Researcher: The target is a bacterial winged helix-turn-helix domain-containing protein: MTSQDDVSAIGTTAGVVWKELHQNGPMTVAALKKVQNLSESEVQRAIGWLAREEKIRFEKQGKGVLIALK

The starting binder is a nanobody, numbered sequentially along its chain: QVQLQESGGGLVQAGGSLRLSCAASGGTLSTYNMAWFRQAPGKAREFAAGISRSGGTTDYEDSVKGRFTISRDNAKNTMYLQMNSLKPEDTAVYYCAAVRLSSDDIQRDDDYWAYWGKGTQVTVSS

Modelled complex:
């Protein structure tokens, strides 16, 4: 397994997460993990990818945070 | 953004009944799974009852089964909790919660739920 395969996987997961947010609106990390059967690390890396691309915002709700598209 | 507001809380004697309502604004609840959570003094917030967006699936915490009934009226954009045979241990702040997903699966963990009401106090006196 090479570092390029890992980078490609992050981009793919970011696309999946983007589609979920587009379809469902704001979601928690727990919900993103569940609906796509993703690990914590996969979701967080995808969120980082989308954040770097300026496609998402973070919305606070009490103690938690929602991930939302801009 | 969906906003949720609870109502119907209050003081009731043990053995009595209350009906809680959760009205939504800023969005339509028909695509949302909904739940009631409660937080007793000095305790963590815990799941009490949940209902799928279709209404076809419900889930109840063991201590409220047979006494509480969750329901929804999508035409009125409202969810309800009928609480019968109330006990002092049911004293808590009751919160409604919602999440919009394609799945009818109801999760009991509170970090799963996207939108929350401010809560309504239920106090059951002996």

Modeller: The structures and binding effects here all come from computation rather than measurement.

Researcher: Does V99I, in the binder's CDR3 loop, make it stick better?

Modeller: Yes, predicted binding improves greatly. V99 has no steady target contact, whereas isoleucine just reaches target A31, and binder Y112 gains packing against target A30. The extra carbon may help seat the loop against that helix. V99I enters the parent sequence.

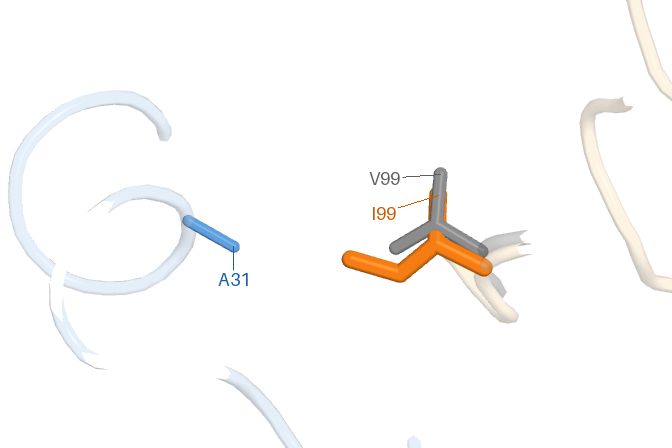
V99I beside target A31, with the old side chain gray, the new one orange and target residues blue. The close-ups each come from a single predicted structure, whose polar contacts are dashed; a bond that most other predictions lack is treated as absent in the text.

Researcher: What would you expect from Y112T, also in CDR3?

Modeller: Weaker binding is expected. Threonine keeps the backbone hydrogen bond to target T28 and the packing on A30 and K34, but loses A31. Binder D111 picks up contact with A30, apparently too little to replace a broad ring.

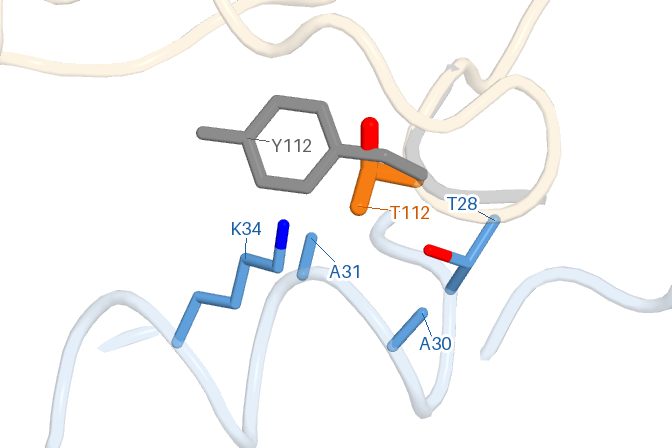
Y112T with target T28, A30, A31 and K34.

Researcher: Is binding preserved, improved or reduced following R100P?

Modeller: Sharply reduced, by prediction. Binder R100 grazes target Q23, N24 and G25, at the end of a helix. With proline, no reliable bound arrangement emerges. Removing the charge and constraining the CDR3 backbone could both contribute.

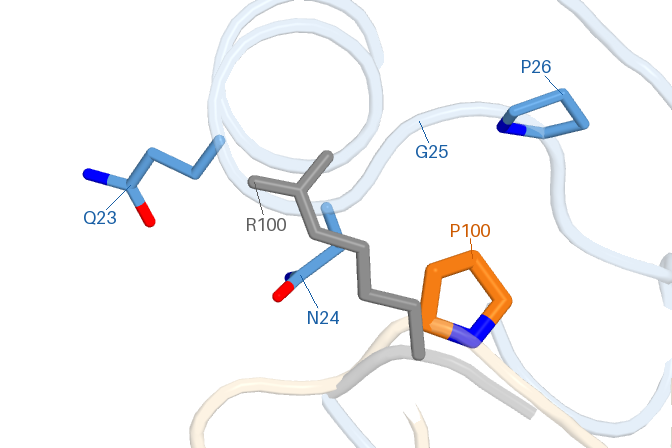
R100P with target Q23, N24, G25 and P26.

Researcher: I'm thinking about W113Q. Worth it?

Modeller: Probably not; predicted binding falls steeply, and the binder's placement becomes uncertain. Its W113 only brushes target T28, so direct contact hardly explains this. The bulky ring may support the shape of CDR3.

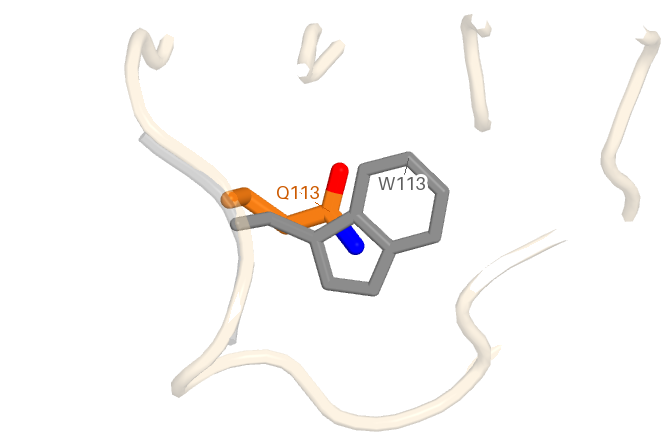
W113Q, with no target residue close enough to be drawn.

Researcher: Is the Y115V mutant a stronger or weaker binder than the parent sequence?

Modeller: Weaker, as modelled. Y115, at the end of CDR3, rests against L66 on a target strand. Valine makes no lasting contact, probably because it is too short.

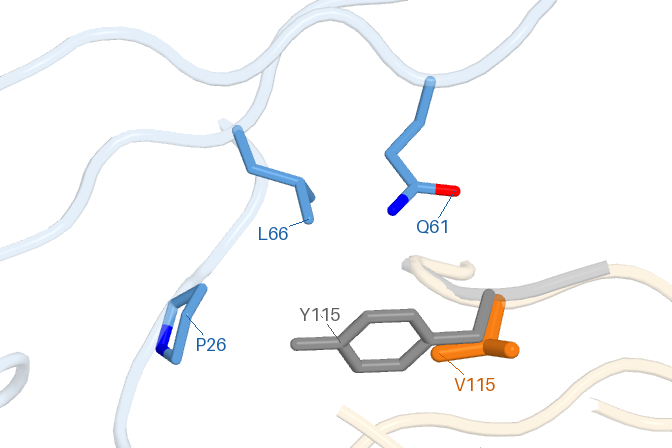
Y115V with target P26, Q61 and L66.

Researcher: Does R100Y help the binder hold the target?

Modeller: No, predicted binding gets worse. Tyrosine lies against target N24, replacing arginine's light touches on Q23, N24 and G25. This polar helix end may prefer a flexible, positive side chain to a ring.

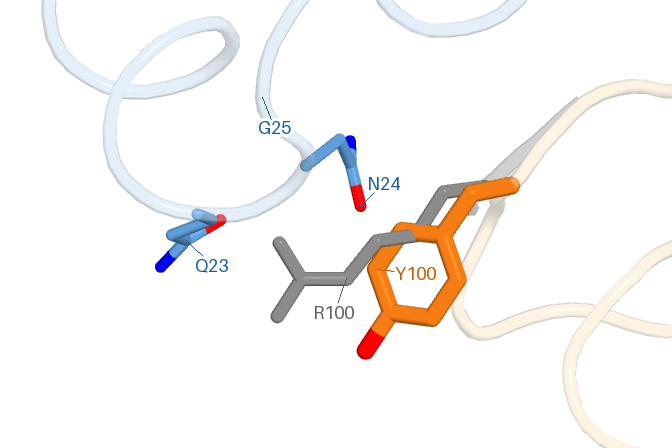
R100Y with target Q23, N24 and G25.

Researcher: What should I expect if L101G is applied to CDR3?

Modeller: Expect weaker binding. Binder L101 makes a hydrophobic contact with V35 on a target helix. Glycine, lacking a side chain, gives that up and only skims target N24.

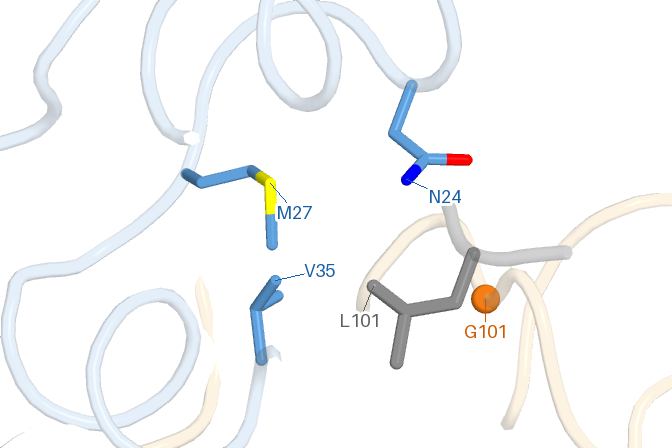
L101G with target N24, M27 and V35.

Researcher: Does Y115N preserve, improve or reduce binding?

Modeller: It is predicted to reduce it. Asparagine trades the packing on target L66 for a faint contact with target Q61. A small polar amide seems a poor partner for that leucine.

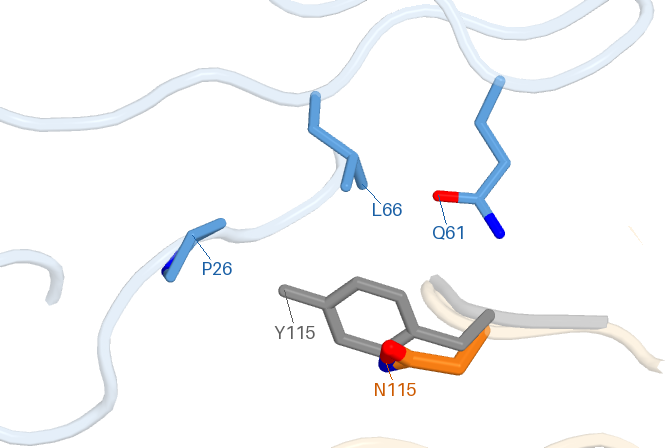
Y115N with target P26, Q61 and L66.

Researcher: Is L101S worth making?

Modeller: Probably not; a large drop in binding is predicted, with no dependable model of the complex. Small, polar serine is unlikely to cover target V35 as leucine does, though the contacts don't explain why it fares worse than glycine.

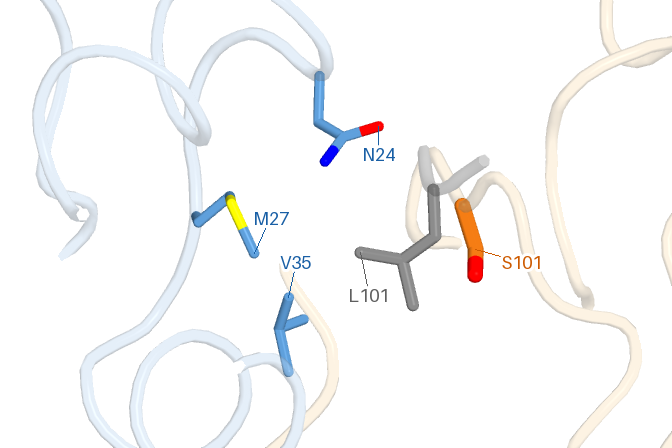
L101S with target N24, M27 and V35.

Researcher: Is the Y112F mutant stronger or weaker than the parent sequence?

Modeller: Stronger, in the prediction. Phenylalanine keeps the backbone hydrogen bond to target T28 and packs on A31 and K34, though contact with A30 drops away in this comparison. No new contact explains the gain; perhaps this largely nonpolar patch suits a ring without a hydroxyl. The parent sequence becomes V99I/Y112F.

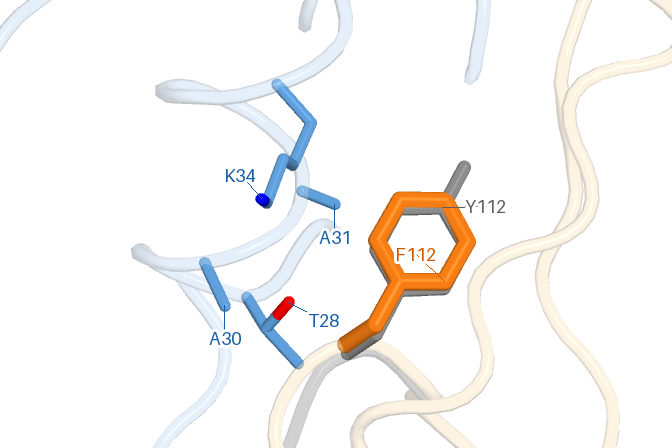
Y112F with target T28, A30, A31 and K34.

Researcher: Does Q107D, midway along CDR3, make the binder stick better?

Modeller: Yes, predicted binding improves greatly. Glutamine simply lies against target K34, while negatively charged aspartate forms a salt bridge with it. Binder L101 also gains packing on target N24 and M27, and binder D105 on target V35, suggesting that the loop settles closer. Q107D joins the parent sequence.

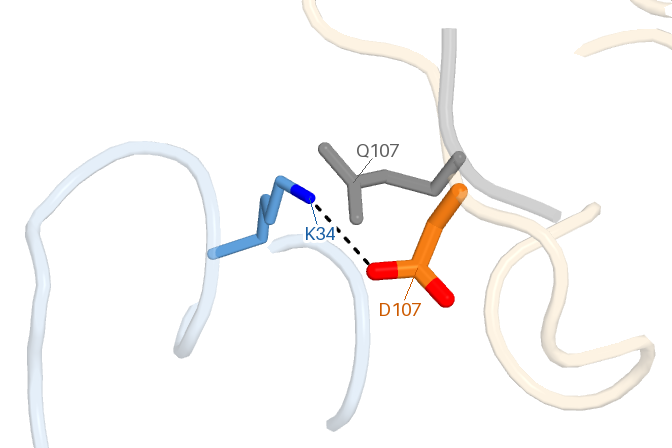
Q107D with target K34.

Researcher: What would you expect from L101A?

Modeller: Much weaker binding is expected, and the binder has no convincing placement. Its L101 now touches target N24, M27 and V35, and alanine's methyl group is presumably too small to span them.

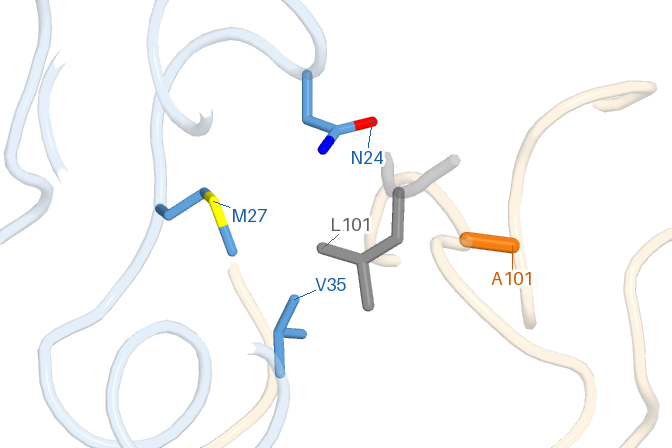
L101A with target N24, M27 and V35.

Researcher: Is binding preserved, improved or reduced following D107E?

Modeller: Greatly reduced, by prediction. Glutamate keeps the salt bridge with target K34. However, binder R100 loses the hydrogen bonds it now makes to the backbone of target Q23 and N24, and binder L101 leaves N24. The longer side chain may keep its charge partner at the cost of shifting the loop.

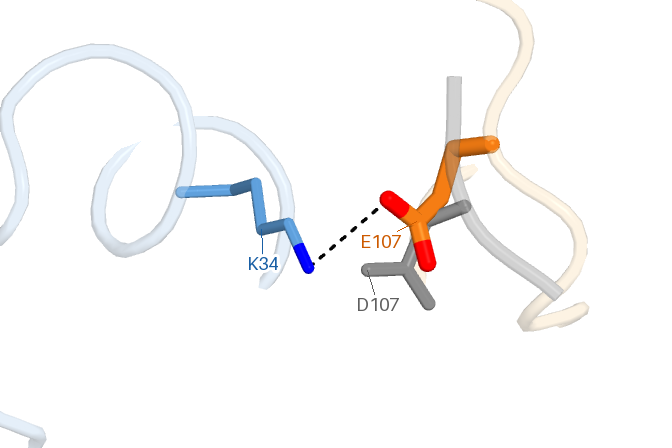
D107E with target K34.

Researcher: How about R100K? Worth it?

Modeller: Not for binding; little change is expected, so the parent sequence keeps arginine. Lysine only grazes target N24, giving up those backbone hydrogen bonds, and binder L101 loses N24 too. Binder framework residue Q1 gains a hydrogen bond to target Q61. That may compensate, or a long, positive side chain may matter more than its particular bonds.

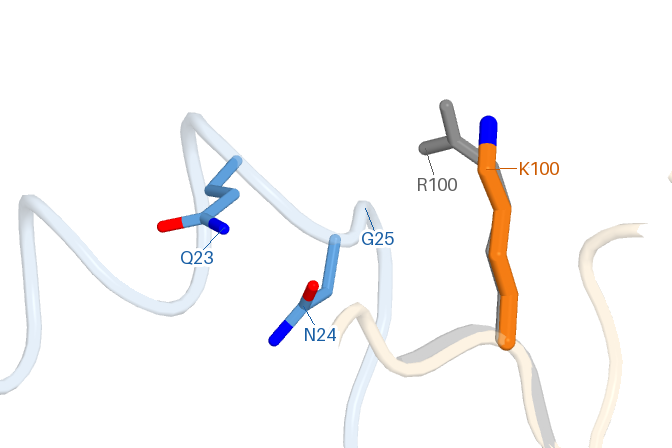
R100K with target Q23, N24 and G25.

Researcher: Is the I99H mutant stronger or weaker than the parent sequence?

Modeller: Far weaker, as modelled. Isoleucine lightly touches target T28 and A31, while histidine holds no steady contact. Binder S102 also loses packing on target Q23, binder D105 leaves target V35, and binder I106 loses its backbone hydrogen bond to target K34. A polar ring here may unsettle much of CDR3.

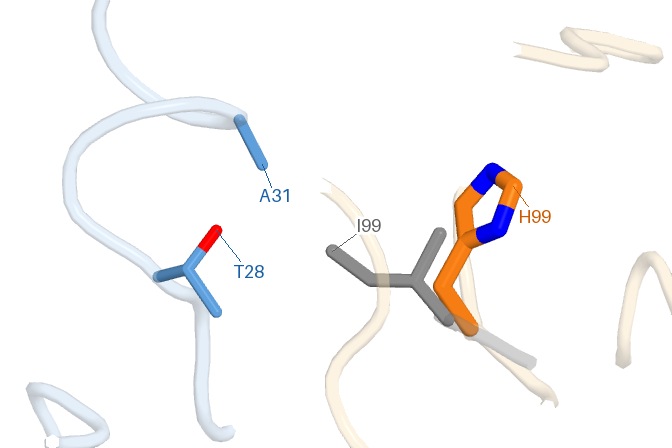
I99H with target T28 and A31.

Researcher: Does I106V make the binder stick better?

Modeller: No, predicted binding stays roughly where it was. Both residues hydrogen-bond to target K34 through the backbone, which probably explains why trimming the side chain matters little. The parent sequence keeps isoleucine.

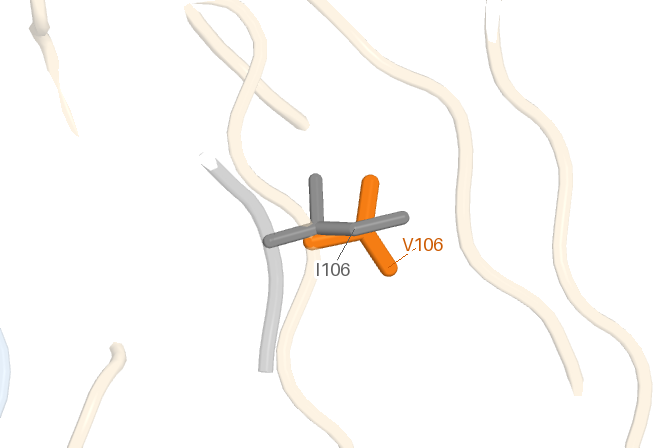
I106V, with no target residue close enough to be drawn.

Researcher: What would you expect from Y115L?

Modeller: Expect weaker binding. Leucine fails to keep tyrosine's contact with target L66, and binder R100 loses its hydrogen bond to the backbone of target Q23. Hydrophobicity alone seems insufficient; the ring's reach or flat shape may matter.

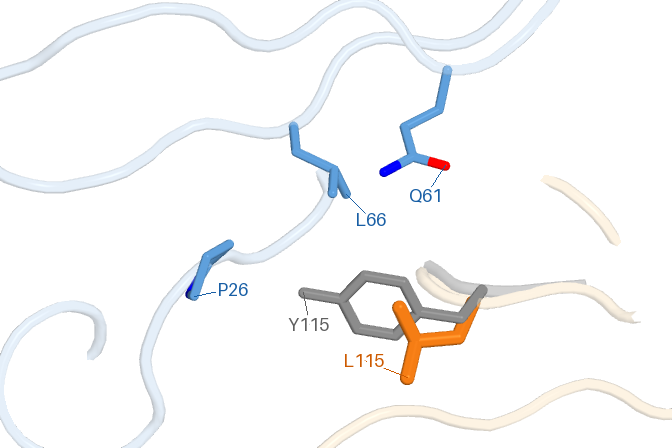
Y115L with target P26, Q61 and L66.

Researcher: Which design comes out best overall?

Modeller: V99I/Q107D/Y112F has a confidently modelled interface and is predicted to bind far better than the start: QVQLQESGGGLVQAGGSLRLSCAASGGTLSTYNMAWFRQAPGKAREFAAGISRSGGTTDYEDSVKGRFTISRDNAKNTMYLQMNSLKPEDTAVYYCAAIRLSSDDIDRDDDFWAYWGKGTQVTVSS

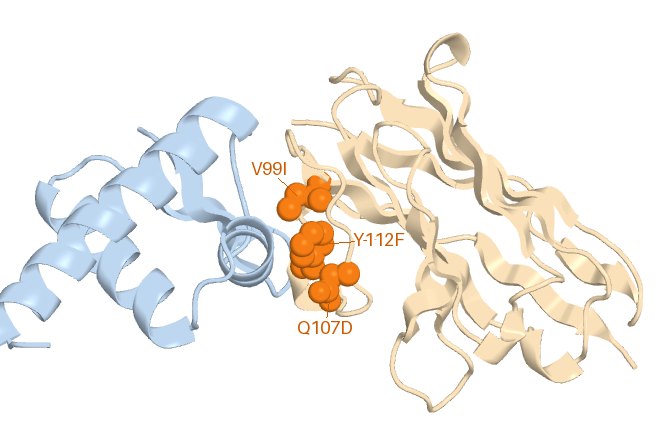
The final complex, with the target pale blue, the binder pale orange and side chains that differ from the start as orange spheres.

Researcher: What does this target want from a binder?

Modeller: The predictions favor an interface carried by CDR3. Binder position 107 needs a short acidic side chain, aspartate, facing target K34. Leucine at 101 covers target N24, M27 and V35, phenylalanine at 112 lies on target A30, A31 and K34 in the final model, and tyrosine at 115 meets target L66. Position 100 takes arginine or lysine beside the target's helix end, where binder S102 adds hydrogen bonds. Binder I99 and W113 touch little but seem to support the loop. Backbone hydrogen bonds link binder 111 and 112 to target T28, and binder 106, which tolerates valine, to target K34.

On the binder, the predictions argue against histidine at 99, proline or tyrosine at 100, small residues at 101, replacing the rings at 112, 113 or 115 with nonaromatic side chains, and glutamate at 107, even though it keeps the salt bridge.